How does a small helical protein grip a surface where greasy side chains lie among charged and polar ones? It has to cover the nonpolar patches while leaving each polar group either a partner or access to water. That is the problem posed by this site on ABC-three component system middle component 2, from Actinomycetaceae.

The target sequence, which may be one domain of the protein: MTIRNLYNTDLSLASRITMILAARPHLARTQRMLVAIDFMATNAANFGMYSTNLHGNSIYSASELATRTQQIHQGIRFAVTRGLIDPQTTPTGIRFKINTTGEQFSRQLMNQYASEFRRAVESILPFVDSHSEDEVIKQVERQGLGTPEEGER

The starting minibinder, 83 residues long: MKVLEILDELAEKSDDPFVLRLVALALKAIEEPMSEKEFKERSSEIFSLADYLIKKEKDEEIKKLLKEFKKEFKKYVKEVLSQ

Backbone model:
């Protein structure tokens, strides 16, 4: 992917990431945690944290969570390359934190979807703030696997 | 210019977020106006990060690109500061 291609579709993916990180700009988060927060925010009614789901009212499957993970990975690549977020090495792995440029970028997102997404993020953050990353990730993965596979006990 | 071509290849071929961070810093130093003092500081940061990444990089193609980046960025820095 060229630098020019990074400015196209990946900008919309990076926008959600910058809004998530801007809600707690002093915190660095792992990719897995960004996936979990994004998934919960777009499905906040299913987690009992908001009145509507931004992407509809359906329960997401394990394949949807896997697709979301790839999308967030692409958005992180774009956000780092554009200088909106910074990677950090920590004892628990690589984390990403919003910088001043990313905060300015996030504030410029003023459309109706951005406003609703920020509200959904704020509605789930009390849960996120009060649990470990492992606990939050497990909650999201359990929701993504809510239907037992056929033939298993 | 050649340094931009190398940055494009690094951004395309590397999945290491710190290599992508180097690309971001270098593009900012090339594309955005800044004082001579700021440019020297940013260039020093860029060279330090490049040196660190060259030591740790396991992919020989990426390592070669990082070394080529460092060489070409040094030429760019000398050119900018020779005014």
């Amino acid at each position: 992917m060229t630098i020019r291609n990074l400015y196209n579709t990946d900008l919309s993916l990076a926008s959600r990431i910058t809004m998530i990180l801007a809600a707690r700009p002093h915190l660095a988060r792992t990719q897995r945690m960004l996936v979990a927060i994004d998934f919960m925010a777009t499905n906040a009614a299913n987690f009992g944290m908001y009145s509507t789901n931004l992407h509809g009212n359906s329960i997401y499957s394990a394949s949807e969570l896997a697709t979301r993970t790839q999308q967030i990975h692409q958005g992180i690549r774009f956000a780092v390359t554009r200088g909106l977020i910074d990677p950090q090495t920590t004892p628990t792995g690589i984390r990403f934190k919003i910088n001043t440029t990313g905060e300015q970028f996030s504030r410029q997102l003023m459309n109706q979807y951005a406003s609703e997404f920020r509200r959904a993020v704020e509605s789930i953050l009390p849960f996120v703030d009060s649990h470990s990353e492992d606990e939050v990730i497990k909650q999201v993965e359990r929701q993504g696997l809510g239907t037992p596979e056929e033939g298993e006990r | 210019m050649k340094v931009l071509e190398i940055l494009d290849e690094l951004a395309e071929k590397s999945d290491d977020p710190f290599v992508l961070r180097l690309v971001a810093l270098a593009l900012k130093a090339i594309e955005e106006p800044m004082s001579e003092k700021e440019f020297k500081e940013r260039s020093s940061e860029i060279f330090s990060l490049a040196d660190y990444l060259i030591k740790k990089e396991k992919d020989e193609e990426i390592k070669k690109l990082l070394k080529e980046f460092k060489k070409e960025f040094k030429k760019y820095v000398k050119e900018v500061l020779s005014q």

On the target, a helix carrying H73, I76, R77, V80, T81 and R82 leads through G83 to strands carrying D86, P87, Q88, T89, I94 and F96. The binder meets them with its first two helices and the loop between. Each mutant is made from the best design so far, called the template, and compared with it. Every structure, gain, loss and tie described here is computed rather than measured.

## Position 17

What happens when P17F puts an aromatic ring early in the binder's second helix? The mutation is expected to help. Proline rests against target P87, I94 and F96. Phenylalanine gives up I94, keeps P87 and F96, and reaches H73, I76 and R77 on the target helix. Bridging helix and strands with a large nonpolar group probably outweighs the loss of binder D15's hydrogen bond to target H73. P17F enters the template.

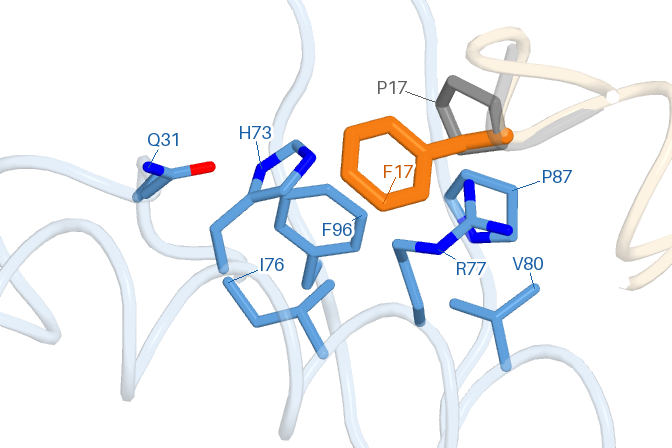
P17F beside target H73, I76, R77, P87 and F96, with the old side chain gray, the new one orange and target residues blue. Each close-up shows one of several predicted models, with close polar atoms joined by dashes; a bond that most other predictions lack is treated as absent in the text.

## Position 18

How does F18N, next along the helix, fare? It is strongly disfavored by the calculation. Phenylalanine lies against target P87, Q88 and I94, whereas asparagine only grazes P87 and T89. Binder L20 also loses target V80, and binder R21 loses its salt bridge to target D86. A small polar amide seems a poor cover for this largely nonpolar patch, and F18 stays.

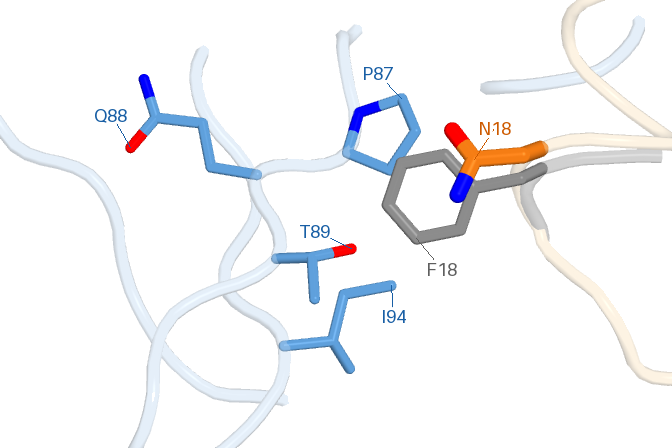
F18N with target P87, Q88, T89 and I94.

## Positions 8, 14 and 20

What comes of combining D8E in the first helix, S14T in the loop and L20K in the second helix? The set is expected to hurt badly and is dropped. In the template, binder D8 touches target T2 and I3, the backbone of binder S14 hydrogen-bonds to target R77, and binder L20 sits against target R77 and V80. The mutant cannot be placed reliably on the target. A lysine beside the positive R77 is a plausible cause, but the mutations are not tested separately.

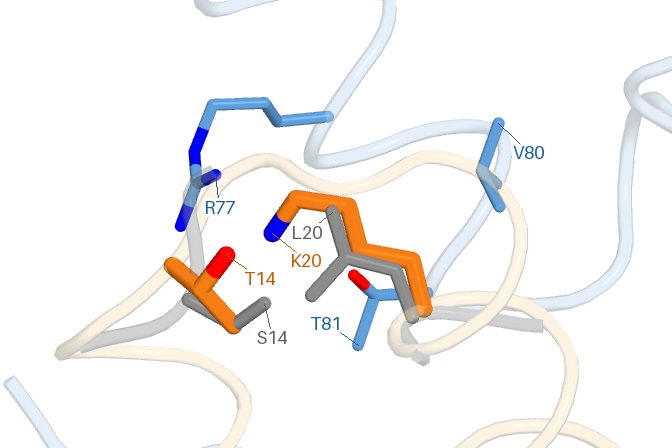
L20K and S14T near target R77, V80 and T81, with the mutant laid onto the template's pose.

## Positions 15, 18 and 24

What about D15Y in the loop with F18I and A24Y in the second helix? The calculation heavily disfavors this mutant and finds no dependable binding arrangement, so the template stands. Beforehand, binder D15 brushes target R77, binder F18 covers the target strands, and binder A24 meets target T81. Tyrosine may be too bulky at 24, and isoleucine may cover less than the ring at 18, though neither can be singled out.

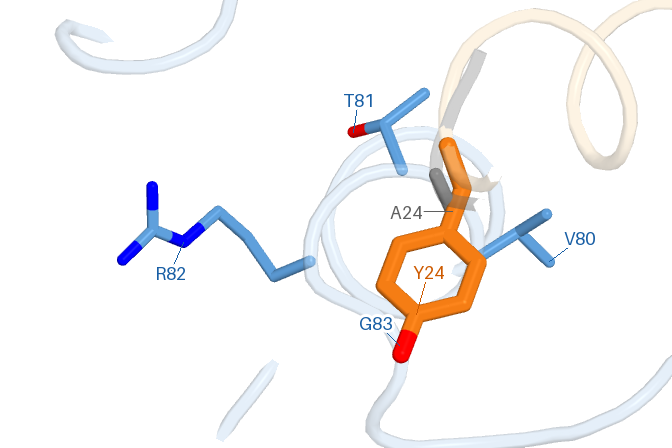
A24Y with target V80, T81, R82 and G83.

## Position 20

What does L20H do on its own in the second helix? It is expected to hurt a great deal. Histidine keeps leucine's contacts with target R77 and V80 and adds a hydrogen bond to T81, while binder D15 regains its bond to target H73. However, the backbone hydrogen bonds from binder A11 and S14 to target R77 disappear. The polar ring may unsettle that arginine, costing more than the new bonds repay. Leucine is retained.

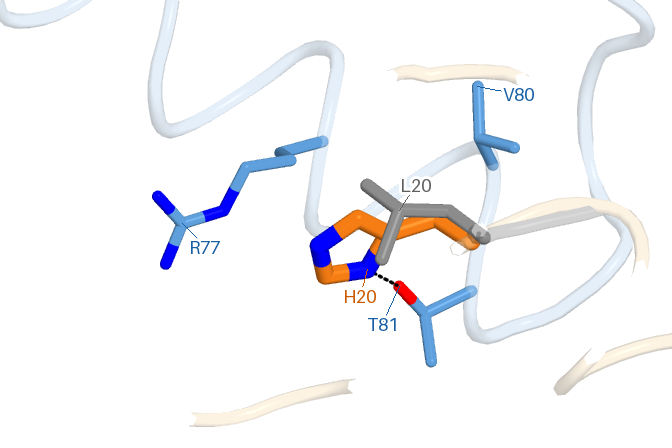
L20H alongside target R77, V80 and T81.

## Positions 7, 12 and 17

How do L7V and E12W in the first helix fare together with F17Y? They are strongly disfavored and are not kept. The light touches of binder L7 on target I3 and binder E12 on target R77 vanish. Tyrosine at 17 hydrogen-bonds to target Q31 and trades target H73 for I94, while binder L20 loses target V80. The hydroxyl may shift the ring's seat, but the other mutations could equally be responsible.

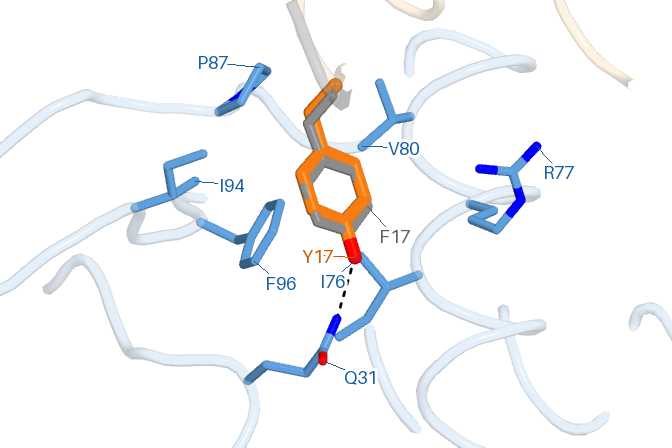
F17Y among target Q31, I76, R77, P87, I94 and F96.

## Position 27

What is the effect of L27N, farther along the second helix? It is favored by the calculation. Leucine leans on target I3, while asparagine makes no lasting contact with the target, so the contacts do not explain the gain. A polar side chain may simply suit a partly exposed position. L27N joins P17F in the template.

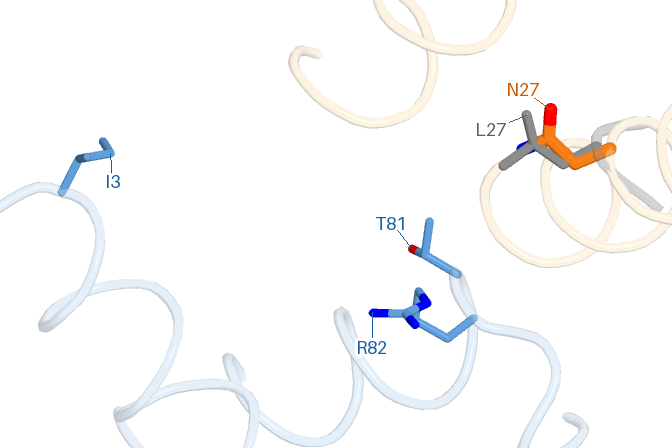
L27N near target I3, T81 and R82.

## Position 71

Does the charge reversal K71E in the fourth helix matter? It is expected to make little difference. Neither side chain has a stable contact with the target, which probably explains the tie. The template keeps K71.

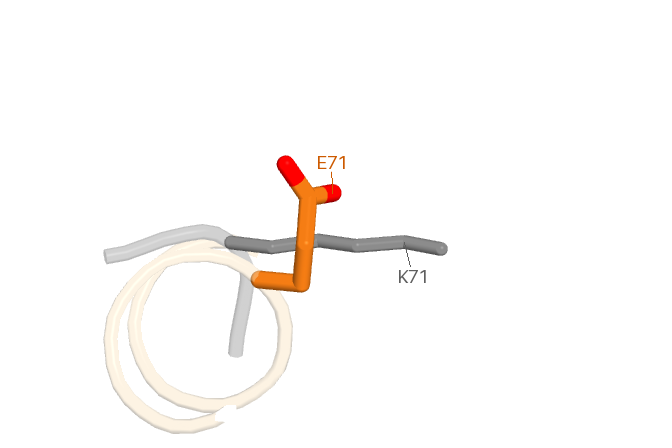
K71E, with no target residue close enough to be drawn.

## Position 21

What follows from R21H in the second helix? This mutation is expected to hurt severely. Arginine forms a salt bridge with target D86 and rests on target P87. Histidine touches these residues without the salt bridge, and binder L20 loses target V80. In this template, the shorter, mostly neutral side chain apparently gives up a charge pair with nothing in return, and the mutant is set aside.

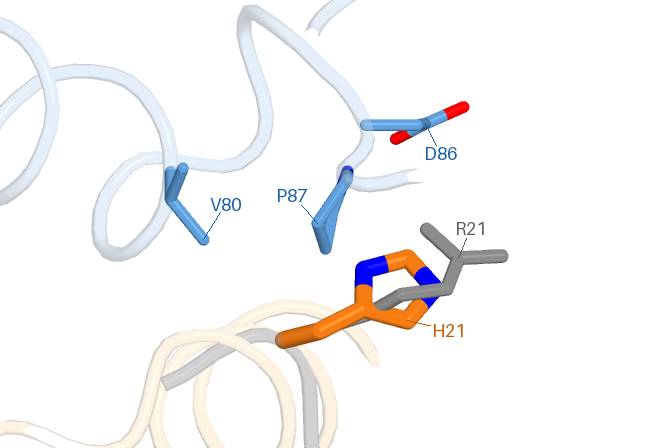
R21H with target V80, D86 and P87.

## Position 24

What if A24G removes a methyl group one turn farther on? The calculation disfavors it, and the template is unchanged. Alanine fits against target T81, whereas glycine only skims target V80, T81 and G83. Binder F18 also loses target I94. With the rest of the binder as it is, glycine seems to loosen the fit, and it generally makes a helix less stable.

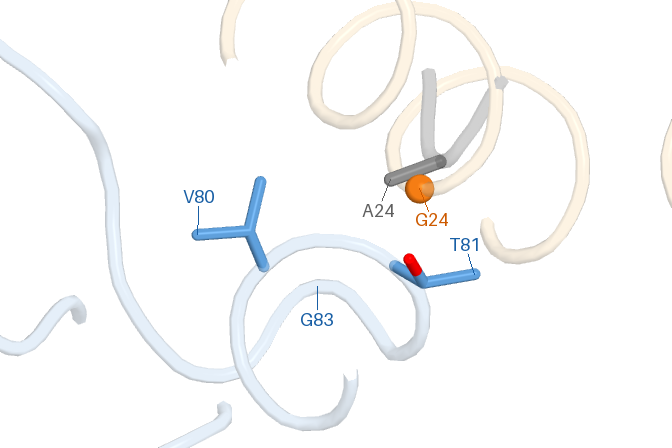
A24G facing target V80, T81 and G83.

## Positions 17, 24 and 28

How does the second helix respond to F17K, A24V and K28R together? The combination is expected to hurt greatly and is discarded. The template has F17 spanning the target's helix and strands, A24 against target T81, and K28 just reaching target T101. The mutant yields no trustworthy pose. Placing a charge in the ring's nonpolar seat is a likely cost, and valine may crowd position 24, but their shares are unknown.

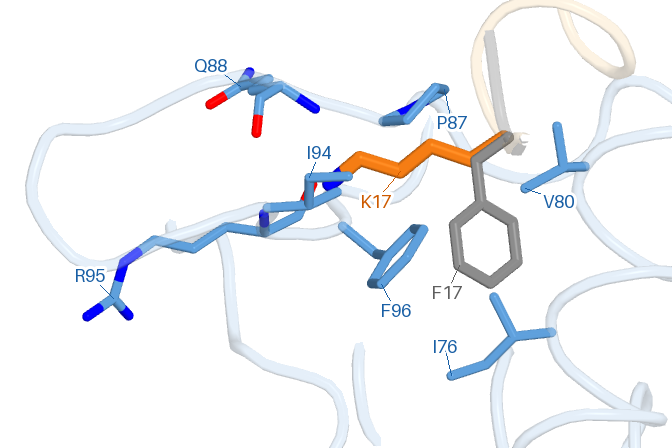
F17K near target I76, V80, P87, I94 and F96, with the mutant laid onto the template's pose.

## Positions 21, 24 and 43

What happens when R21H and A24G come together, along with S43A in the third helix? This mutant is favored by the calculation and becomes the template. Binder H21 again touches target D86 and P87 without a salt bridge, and binder G24 lightly meets the target from V80 to G83. Position 43 has no lasting target contact before or after. The gains appear elsewhere: binder L20 and V23 now press on target T81, and binder N27 hydrogen-bonds to its backbone.

R21H and A24G are each disfavored alone in the same template. Shrinking both side chains may let the helix settle closer than either mutation allows, although a contribution from S43A cannot be excluded.

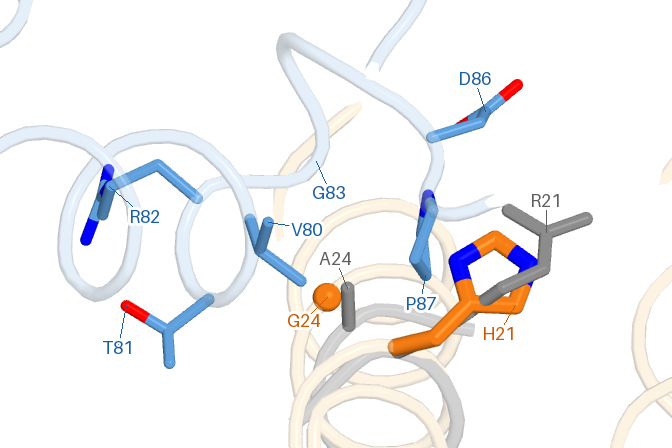
R21H and A24G with target V80, T81, R82, G83, D86 and P87.

## An amide at position 23

How does V23N in the second helix compare? It is expected to hurt. Asparagine still touches target T81, and binder G24 gains a backbone-to-backbone hydrogen bond with that residue. Yet binder L20 and N27 lose their hold on T81, and binder E31 loses a salt bridge to target R82. Valine seems better at supporting these neighbors, and it stays.

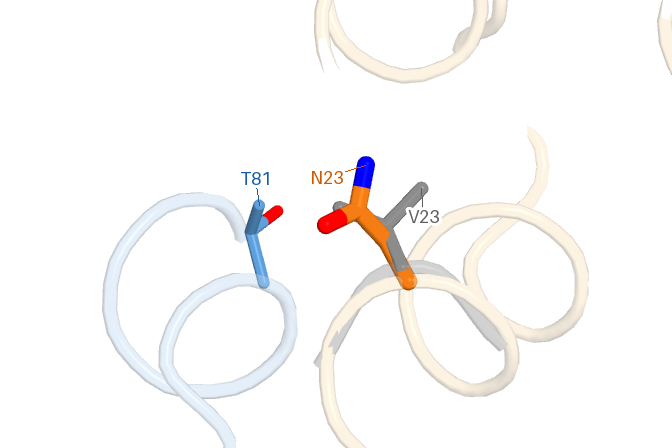
V23N next to target T81.

## A larger side chain at position 23

And what of V23L, which keeps the position nonpolar? The calculation disfavors it too, so valine remains. Leucine maintains the contact with target T81, but binder L20 loses its own. Taken with V23N, this suggests that valine's compact, branched shape matters and that nonpolar character alone is not enough.

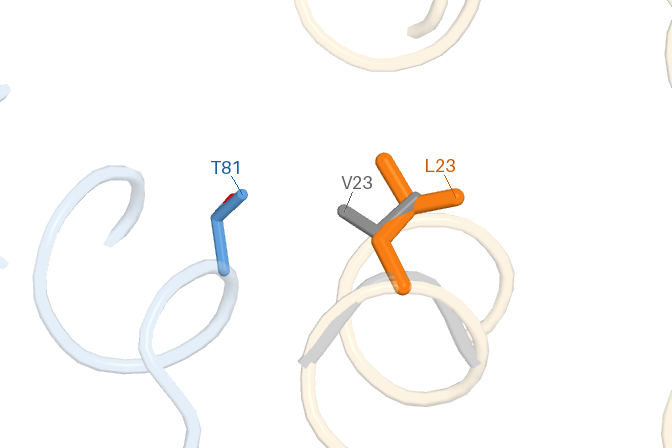
V23L next to target T81.

## Leucine at position 24

What does G24L do to the template? It is expected to hurt sharply and is rejected. Glycine lies just against target V80, T81, R82 and G83, and with leucine there the binder has no reliable placement. Crowding is the likely reason, consistent with the mixed mutants that carry tyrosine or valine here.

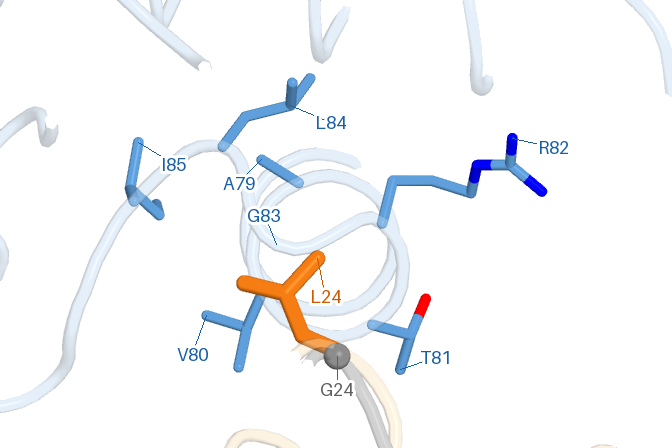
G24L near target V80, T81, R82 and G83, with the mutant laid onto the template's pose.

## Position 11

What changes with A11G in the first helix? The calculation rates it about level with the template. Glycine loses alanine's contact with target T81 but keeps the backbone hydrogen bond to target R77, suggesting that the methyl group contributes little. A11 is kept.

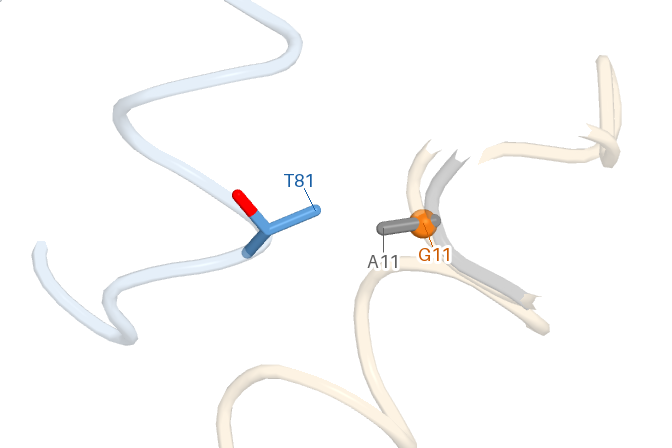
A11G beside target T81.

## What this target wants

The best design overall carries P17F, R21H, A24G, L27N and S43A. The calculation favors it far above the start and models its interface with confidence.

Its sequence: MKVLEILDELAEKSDDFFVLHLVGLANKAIEEPMSEKEFKERASEIFSLADYLIKKEKDEEIKKLLKEFKKEFKKYVKEVLSQ

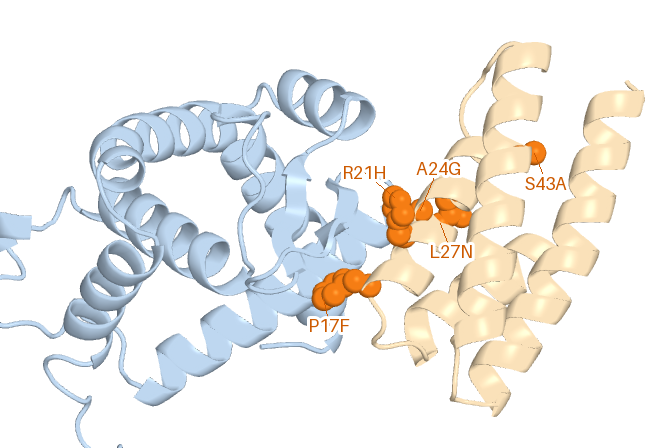
The whole final complex, with the target pale blue, the binder pale orange and the side chains that differ from the start as orange spheres.

The predictions favor an interface carried by the binder's second helix, with a nonpolar center. Phenylalanine at 17 spans the target's helix and strands, phenylalanine at 18 covers target P87, Q88 and I94, and leucine at 20 lies on target R77, V80 and T81. Compact valine suits position 23. Histidine at 21 and glycine at 24 are favored as a set with S43A; taken singly, arginine and alanine do better there.

Polar partners surround this center in the model. Target R77 is held by the backbone of binder A11 and S14 and by a salt bridge from binder D15. At the other end, binder N27 bonds to the backbone of target T81, binder K28 bonds to target G83 and T101, and binder E31 pairs with target R82.

The predictions argue against polar replacements at 18, 20 and 23 and against bulk at 24. They also hint against a charge at 17, though only from a mixed mutant. A new hydrogen bond is not expected to be enough by itself when the surrounding contacts give way.